The target is a bacterial winged helix-turn-helix domain-containing protein.

Target sequence: MSIPKHDQIRVPALSLLADRGQLKLREFEQPLAKYFGLSDSEVQEEYDSGNGKIFYDRISWALSYMNMAGLLNKPKWGVYEINELGKERLKAPEVLNQFIAAQFTEQQVTWFNKPDSPVKRK

Starting binder, a nanobody, numbered sequentially along the chain: QVQLVESGGGLVQAGGSLRLSCAASRRISSYIAIAWFRQAPGKEREFVAKILWRSGDTTYGDSVKGRFTISRDKGKNTVYLQMDSLKPEDTAVYYCAAFLTFRSDVRPEDVAYWGQGTQVTVSS

This is the structural model for those sequences.
């Protein structure tokens, strides 16, 4: 089985937070690896560059996108929890990725149009 | 919203077999697990079996362990319940259910979506 991409990890990761409350990034790895049926070698597989584990990195990106889309809180550094919007969106899991894409694009546009935003390439 | 449609119920003699199917209108891969529950007249819904969609890991209720087998066909977006060695006590409406939780102690209250049910009647 191939290692899932970050957009395939989002619903399971969000569901895990809804079940358990607060989790650190590293606490997602084993429950999600079991859910996806990953072997130990797939969990430990690194990028060719040696820049970390592929599955762990993809979990991190899944959480990052959900956080930027407003679905998560970070009550402490490195700790994640689902918020009320996240719980609502989890009720329609088949369109979660579409929702995230829409919110991320809107947030990017708002950010780039702020008066003291960093200079952007256009 | 997903719609779950059960089929394969009917009347069968004790010791016989039936195979139930649960077809989904949306990709089941968007959910965490699919389960079967059953409800006999005058009783509460009882957990029968659960399958985690991605891993295929299964869990069974004590009353059906060894006799029932839950399985999935990813290509057909369908979950099955093979029921062997049927007993009159297995007579019930069988419901397919979708979950968005990893909890092993799944209760009817944890179900995200229910099917409409299919009747199984086991005669003596």
């Amino acid at each position: 089985m191939s290692i899932p991409k970050h957009d395939q990890i989002r619903v399971p990761a969000l569901s895990l937070l809804a079940d358990r409350g607060q989790l650190k990034l590293r606490e997602f790895e084993q429950p999600l690896a079991k859910y996806f049926g990953l072997s130990d070698s797939e969990v430990q597989e690194e990028y060719d560059s040696g820049n970390g584990k592929i599955f762990y990195d993809r979990i991190s990106w899944a959480l990052s996108y959900m956080n930027m889309a407003g679905l998560l809180n970070k009550p402490k550094w490195g700790v994640y929890e689902i918020n009320e919007l996240g719980k609502e969106r989890l009720k329609a899991p088949e369109v979660l990725n579409q929702f995230i894409a829409a919110q991320f694009t809107e947030q990017q546009v708002t950010w780039f149009n702020k008066p003291d935003s960093p200079v952007k390439r256009k | 919203q997903v719609q779950l449609v059960e089929s394969g119920g009917g009347l069968v003699q004790a010791g016989g077999s039936l195979r139930l199917s649960c077809a989904a209108s949306r990709r089941i891969s968007s959910y965490i697990a699919i389960a079967w529950f059953r409800q006999a007249p005058g009783k509460e819904r009882e957990f029968v079996a659960k399958i985690l969609w991605r891993s295929g890991d299964t869990t069974y209720g004590d009353s059906v362990k060894g006799r029932f087998t839950i399985s999935r066909d990813k290509g057909k977006n369908t979950v099955y319940l093979q029921m062997d060695s049927l007993k009159p006590e297995d007579t019930a409406v069988y419901y397919c259910a979708a979950f968005l939780t990893f909890r092993s102690d799944v209760r009817p209250e944890d179900v995200a979506y229910w099917g409409q049910g299919t009747q199984v009647t086991v005669s003596s």

Nothing here was measured: the structures are computed models, and the effect of each sequence change was inferred from how favorable a structure prediction model judged the interface to be.

## Step 1: I32A + L100M

I32A, in CDR1, and L100M, in CDR3, were together predicted to destabilize the complex, so the parent stayed as it was. In the parent, the binder's I32 packed against P12, S15 and Y35 of the target, and its backbone hydrogen-bonded to Y35. L100 rested on L90 and P93, where a target helix runs out into a loop. With both mutations in place, the model no longer placed either residue with confidence, so there are no new contacts to compare. Alanine is much smaller than isoleucine and would probably leave part of the greasy surface around P12 uncovered. Methionine is still hydrophobic, but longer and more flexible than leucine. The two changes were made together, so the loss can't be assigned to either one.

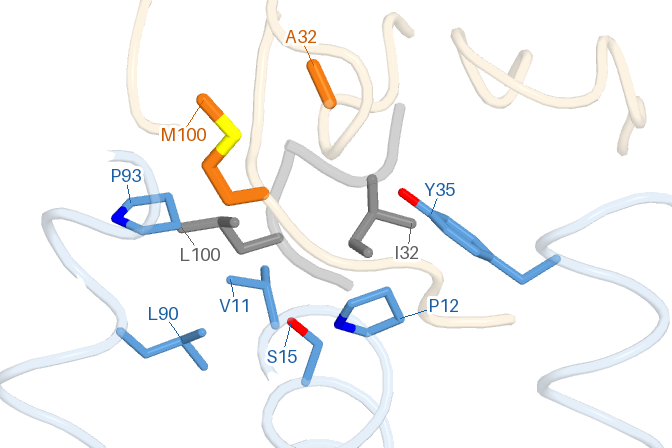
Close-up of I32A + L100M, with the old side chains in gray, the new ones in orange and the target's V11, P12, S15, Y35, L90 and P93 in blue. In every panel, a dashed line is a polar contact in that particular model; the text follows the consensus of the predictions, so the two can differ.

## Step 2: L100V + Y113R

L100V and Y113R, both in CDR3, were together predicted to stabilize the complex by a large margin, and the double mutant became the new parent. L100 had packed on the target's L90 and P93. V100 kept that packing, and its backbone gained a hydrogen bond to S15. Y113 had used its side chain to hydrogen-bond to the backbone of K91, whereas R113 showed no lasting contact with the target in this model. Elsewhere, the binder's I32 now also reached V11, while S30 lost its packing on P93. The visible gains lie around V100, and a plausible reading is that the shorter valine let the loop sit closer to the target. Still, the mutations arrived as a pair, and the contacts alone don't show how much R113 contributed.

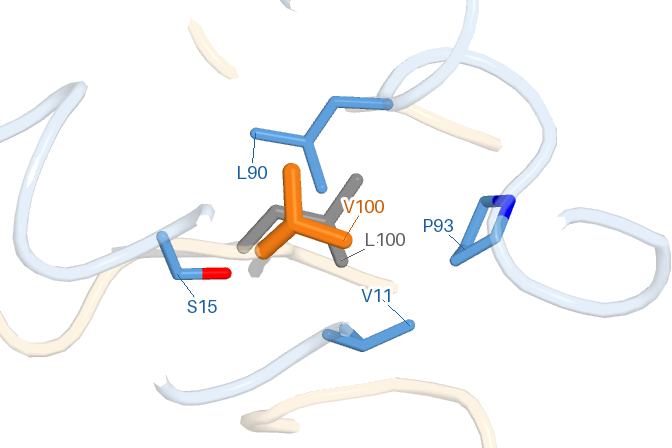
Close-up of L100V, with the target's V11, S15, L90 and P93.

## Step 3: R54G

R54G, in CDR2, was predicted to stabilize the complex, and it was carried forward into the parent. R54 had laid its long side chain against Y35 and F36 of the target, while its backbone hydrogen-bonded to Y35. G54 has no side chain to pack, but the backbone bond to Y35 remained. On contacts alone this looks like a loss, so they don't explain the gain. It may be that a small residue simply suits this tight spot beside Y35 better than a long, charged one.

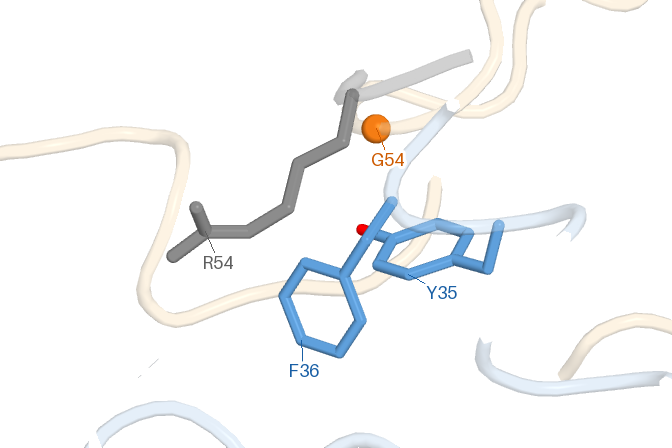
Close-up of R54G, with the target's Y35 and F36.

## Step 4: V100I

V100I, in CDR3, was predicted to destabilize the complex, and the parent was kept. The new side chain did much the same job as the old one: I100 still packed on the target's L90 and P93, and its backbone still hydrogen-bonded to S15. The differences appeared in CDR1, where Y31 lost its backbone hydrogen bond to Y35 and I32 lost its packing on V11. Isoleucine is only slightly larger than valine, but that extra bulk may have been enough to shift the binder a little and loosen its grip at the neighboring loop.

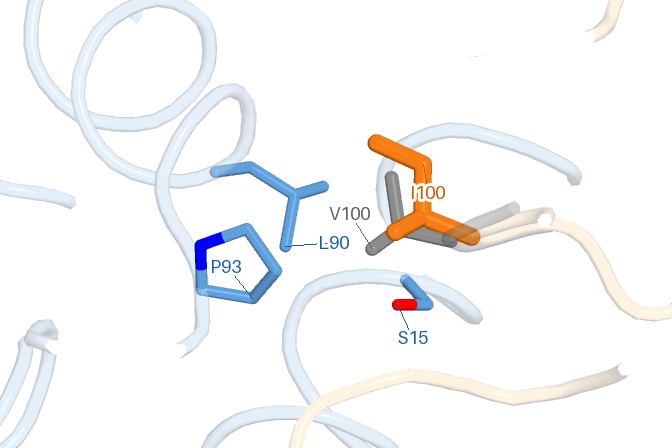
Close-up of V100I, with the target's S15, L90 and P93.

## Step 5: T101P

T101P, in CDR3, was predicted to destabilize the complex severely, and the parent was retained. T101 had hydrogen-bonded through its side chain to D19, an acidic residue on a target helix. The model gave no trustworthy placement for P101, so its actual surroundings are unknown. The likeliest reason is simple: proline has no hydroxyl group, so it can't replace threonine's bond to D19.

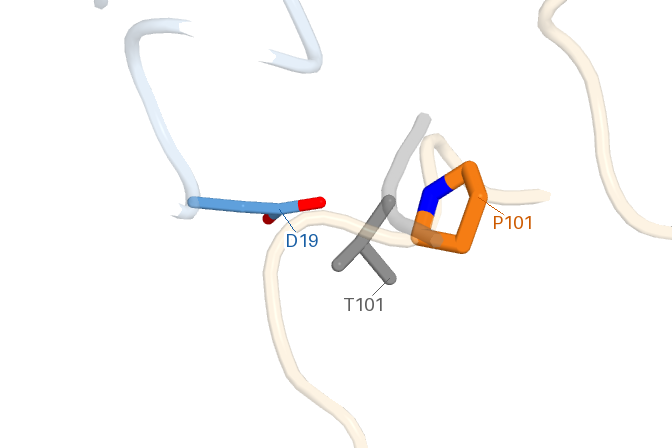
Close-up of T101P, laid onto the parent's pose, with the target's D19.

## Step 6: Y31E

Y31E, in CDR1, was predicted to destabilize the complex by a wide margin, and the parent did not change. Y31 had combined several roles: its ring packed on the target's P93, its side chain hydrogen-bonded to E94, and its backbone hydrogen-bonded to Y35. E31 could not be positioned reliably in the model. Glutamate has no aromatic ring to lay on P93, and it would bring a negative charge close to the acidic E94, which probably made this a poor exchange.

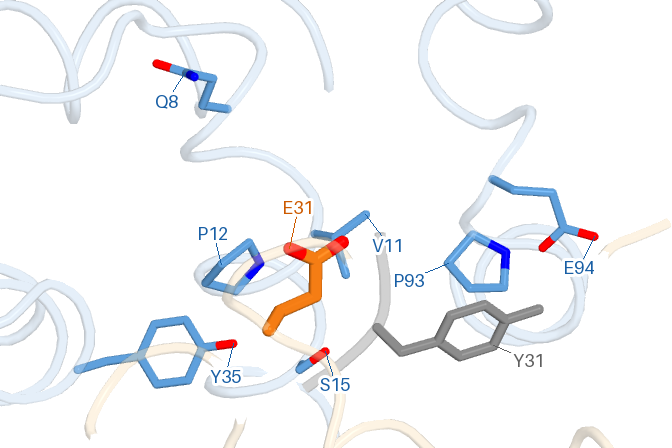
Close-up of Y31E, laid onto the parent's pose, with the target's Q8, V11, P12, S15, Y35, P93 and E94.

## Step 7: F102Y

F102Y, in CDR3, was predicted to stabilize the complex and gave a new parent. F102 had packed its ring against P12, S15, L16 and Y35 of the target, with a backbone hydrogen bond to D19. Y102 kept all of this, and its side chain added a hydrogen bond to the backbone of P12. Tyrosine is essentially phenylalanine with a hydroxyl group, so the likely benefit is a polar contact gained without giving up the aromatic packing.

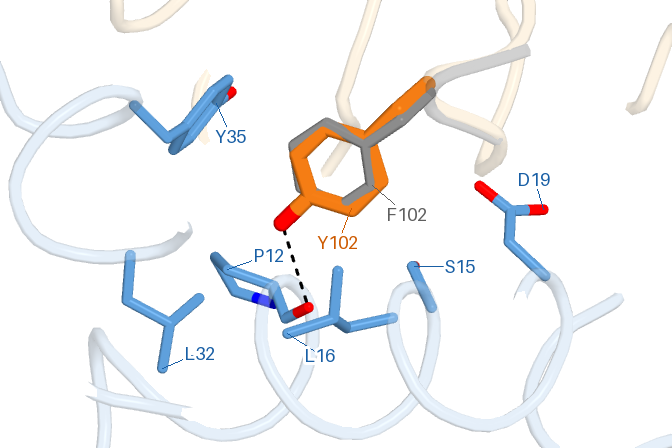
Close-up of F102Y, with the target's P12, S15, L16, D19, L32 and Y35.

## Step 8: V100I + D105T

V100I and D105T, both in CDR3, were together predicted to destabilize the complex strongly, and the parent stayed in place. V100 had packed on the target's L90 and P93 and hydrogen-bonded to S15 through its backbone, while D105 had no lasting contact with the target. Neither new residue was placed confidently. V100I had already been unfavorable alone in step 4, though to a lesser degree and in an earlier parent. D105T may therefore have added to the damage, but the contacts offer no explanation, since D105 was not touching the target.

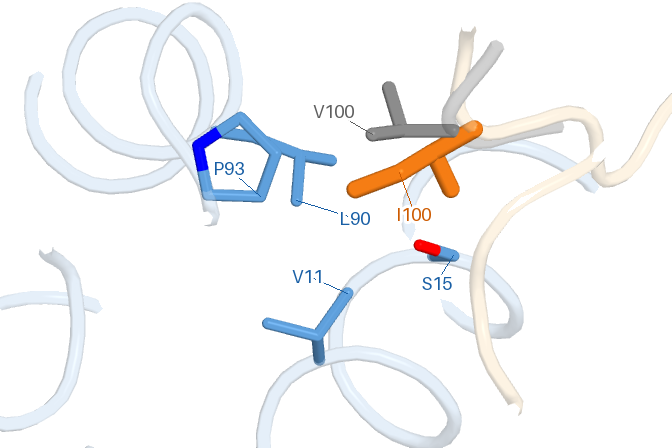
Close-up of V100I, laid onto the parent's pose, with the target's V11, S15, L90 and P93.

## Step 9: L52T + V100I

L52T, in CDR2, and V100I, in CDR3, were together predicted to destabilize the complex to a large degree, leaving the parent unchanged. L52 made only marginal contact with the target's Y35 in this parent, while V100 held its usual place against L90 and P93, with its backbone bonded to S15. The model was not sure where T52 or I100 would go. Threonine is smaller and more polar than leucine, so it would probably offer the ring of Y35 a weaker hydrophobic neighbor. How the loss divides between the two mutations remains open.

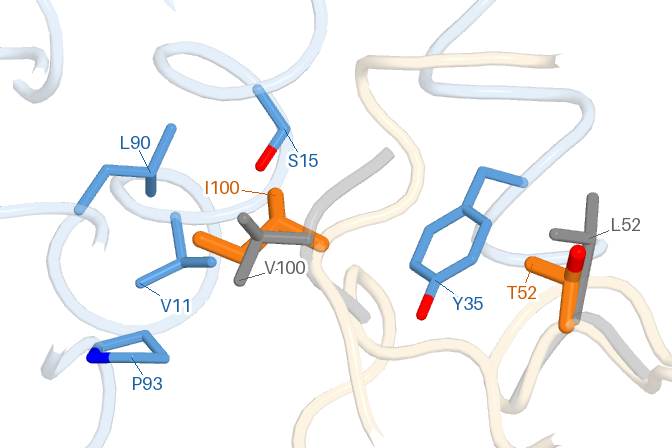
Close-up of L52T + V100I, laid onto the parent's pose, with the target's V11, S15, Y35, L90 and P93.

## Step 10: Y31T + Y102N

Y31T, in CDR1, and Y102N, in CDR3, were together predicted to destabilize the complex heavily, and the parent was kept. Y31 had packed on the target's P93 and bonded to E94 and Y35. Y102 had covered P12, S15, L16 and Y35 while hydrogen-bonding to P12 and D19. The model offered no dependable position for either replacement. Both mutations remove an aromatic ring, and neither threonine nor asparagine can cover as much hydrophobic surface, which probably accounts for much of the loss. The result doesn't show which ring mattered more.

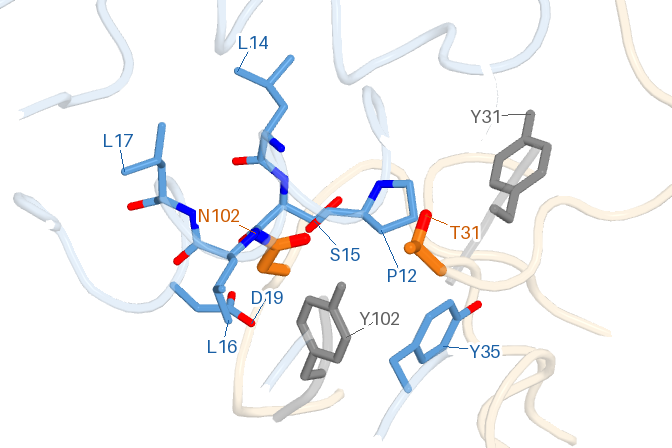
Close-up of Y31T + Y102N, laid onto the parent's pose, with the target's P12, L14, S15, L16, L17, D19 and Y35.

## Step 11: S55P

S55P, in CDR2, was predicted to destabilize the complex markedly, so the parent carried on as before. S55 packed on the target's Y35 and also paired with it backbone to backbone through a hydrogen bond. P55 had no reliable placement. Proline is bulkier than serine and restricts the backbone, so it probably disturbed this close pairing with Y35.

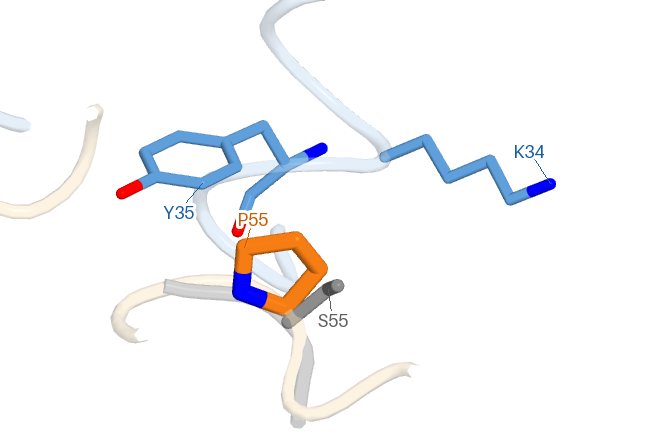
Close-up of S55P, laid onto the parent's pose, with the target's K34 and Y35.

## Step 12: V100I

V100I, now tested alone in the parent that carries Y102, was predicted to destabilize the complex, and the parent was kept. I100 again packed on the target's L90 and P93, with its backbone hydrogen-bonded to S15, just as V100 had. This time no contact was lost elsewhere, so the contacts don't explain the result. Isoleucine's slightly greater size remains a reasonable suspect. Steps 8 and 9 used this same parent and fared considerably worse, which suggests that D105T and L52T each added harm of their own.

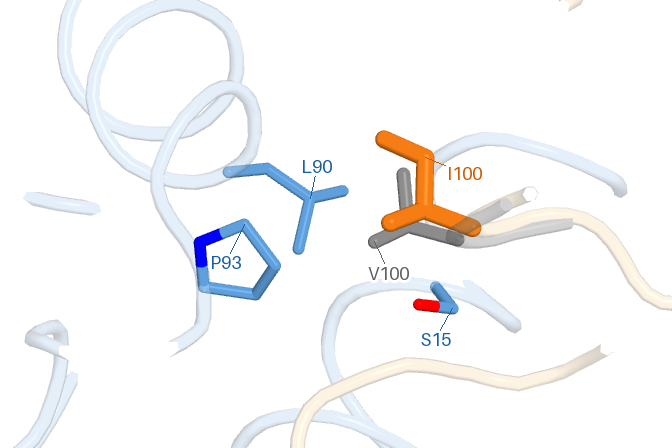
Close-up of V100I, with the target's S15, L90 and P93.

## Step 13: S55I

S55I, in CDR2, was predicted to destabilize the complex drastically, and the parent remained. The contacts at stake were those of step 11: S55 against the target's Y35, joined to it backbone to backbone. I55 was not modelled with any confidence. Unlike proline, isoleucine doesn't restrict the backbone in a special way, but it is also much bulkier than serine. Size is therefore the simplest explanation that fits both results.

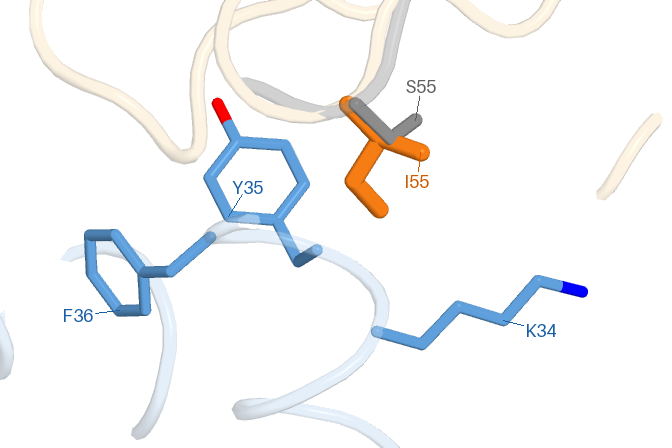
Close-up of S55I, laid onto the parent's pose, with the target's K34, Y35 and F36.

## Step 14: R103G

R103G, in CDR3, was predicted to destabilize the complex by a large amount, and the parent was not replaced. R103 only grazed the target's D19, so the size of the effect is more than its contacts would suggest. The model did not settle on a position for G103. Glycine removes a positive charge near an acidic residue, and that may be part of the reason.

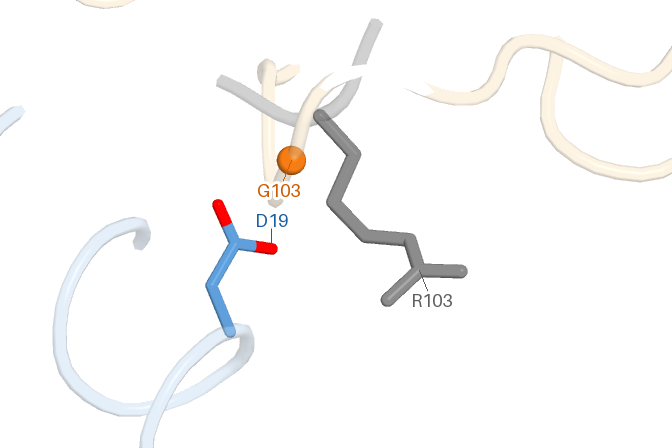
Close-up of R103G, laid onto the parent's pose, with the target's D19.

## Step 15: Y31N + G54K + T101V

Y31N, in CDR1, G54K, in CDR2, and T101V, in CDR3, were together predicted to destabilize the complex profoundly, and the parent stood. Y31 had packed on the target's P93 and bonded to E94 and Y35, G54 had bonded to Y35 through its backbone, and T101 had bonded to D19 through its side chain. None of the new residues was placed with confidence. Asparagine lacks tyrosine's ring and valine lacks threonine's hydroxyl, so contacts were probably lost in more than one loop. The share owed to each mutation, G54K included, can't be separated.

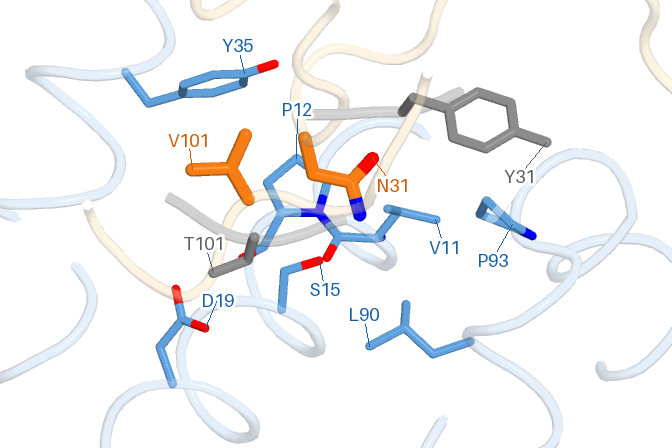
Close-up of Y31N + T101V, laid onto the parent's pose, with the target's V11, P12, S15, D19, Y35, L90 and P93.

## Step 16: F99V + R103K + A112N

F99V, R103K and A112N, all in CDR3, were together predicted to stabilize the complex, and the triple mutant became the parent. Position 99 had no lasting contact with the target before or after the change. At position 103, arginine had only brushed D19, whereas K103 packed on it and kept the positive charge. A112 had not touched the target, but the side chain of N112 hydrogen-bonded to the backbone of L90 and K91. The polar side chain of asparagine, which alanine lacks, is a likely source of some of the gain, though the three mutations were never tested apart.

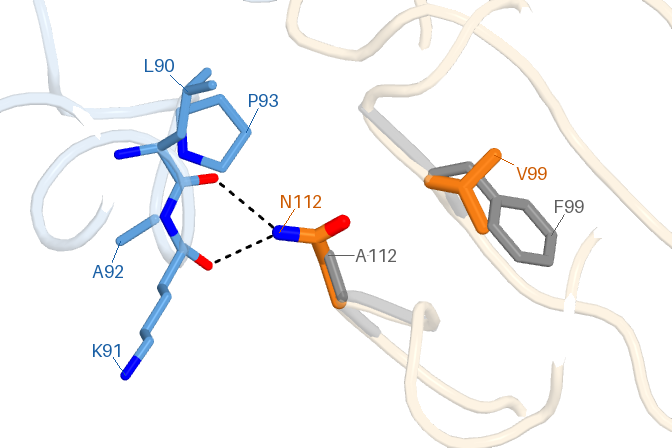
Close-up of F99V + A112N, with the target's L90, K91, A92 and P93.

## The final design

The best design overall is the parent produced by step 16, predicted to form a far more stable complex than the starting binder. It differs from the start by R54G, F99V, L100V, F102Y, R103K, A112N and Y113R. In its final model, R113 forms a salt bridge with the target's E94, a contact that was absent when the arginine first appeared.

Final sequence: QVQLVESGGGLVQAGGSLRLSCAASRRISSYIAIAWFRQAPGKEREFVAKILWGSGDTTYGDSVKGRFTISRDKGKNTVYLQMDSLKPEDTAVYYCAAVVTYKSDVRPEDVNRWGQGTQVTVSS

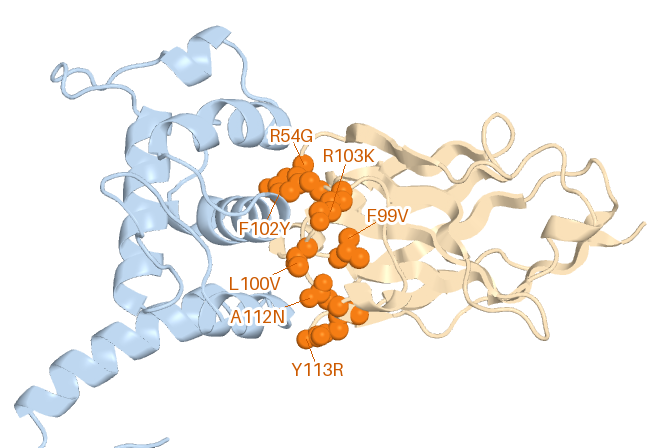
The whole final complex, with the target in pale blue, the binder in pale orange and the side chains that differ from the start as orange spheres.

## What this target wants from a binder

The predictions favor a binder that covers the hydrophobic patch around V11, P12, L16 and Y35 and also satisfies the polar and acidic groups at its edges. Position 102 in CDR3 is central to this. It calls for an aromatic side chain, and tyrosine was favored over phenylalanine, probably because it can also bond to the backbone of P12. In CDR1, tyrosine at 31 serves P93 and E94 together. Every replacement tried there did badly, although only glutamate was tested alone. I32 fills the space near P12, and a cut to alanine is best avoided, with the caution that it was tested only alongside L100M.

Position 100 needs a compact hydrophobic residue against L90 and P93. Valine is the best supported choice, since isoleucine was unfavorable both times it was tested alone. In CDR2, the backbone runs close to Y35, so small residues are favored: serine at 55, where proline and isoleucine both did badly, and glycine at 54, where arginine was less favorable. L52 is probably best left hydrophobic.

Near D19, the predictions favor threonine at 101, for its hydroxyl group, and a positively charged residue at 103. At the far end of CDR3, asparagine at 112 can bond to the backbone of L90 and K91, and arginine at 113 can pair with E94, but both came in with other mutations, so their individual value is less certain.

The main things to avoid are bulk beside Y35, the loss of aromatic rings at 31 and 102, negative charge facing E94, and the removal of the side chains that reach D19.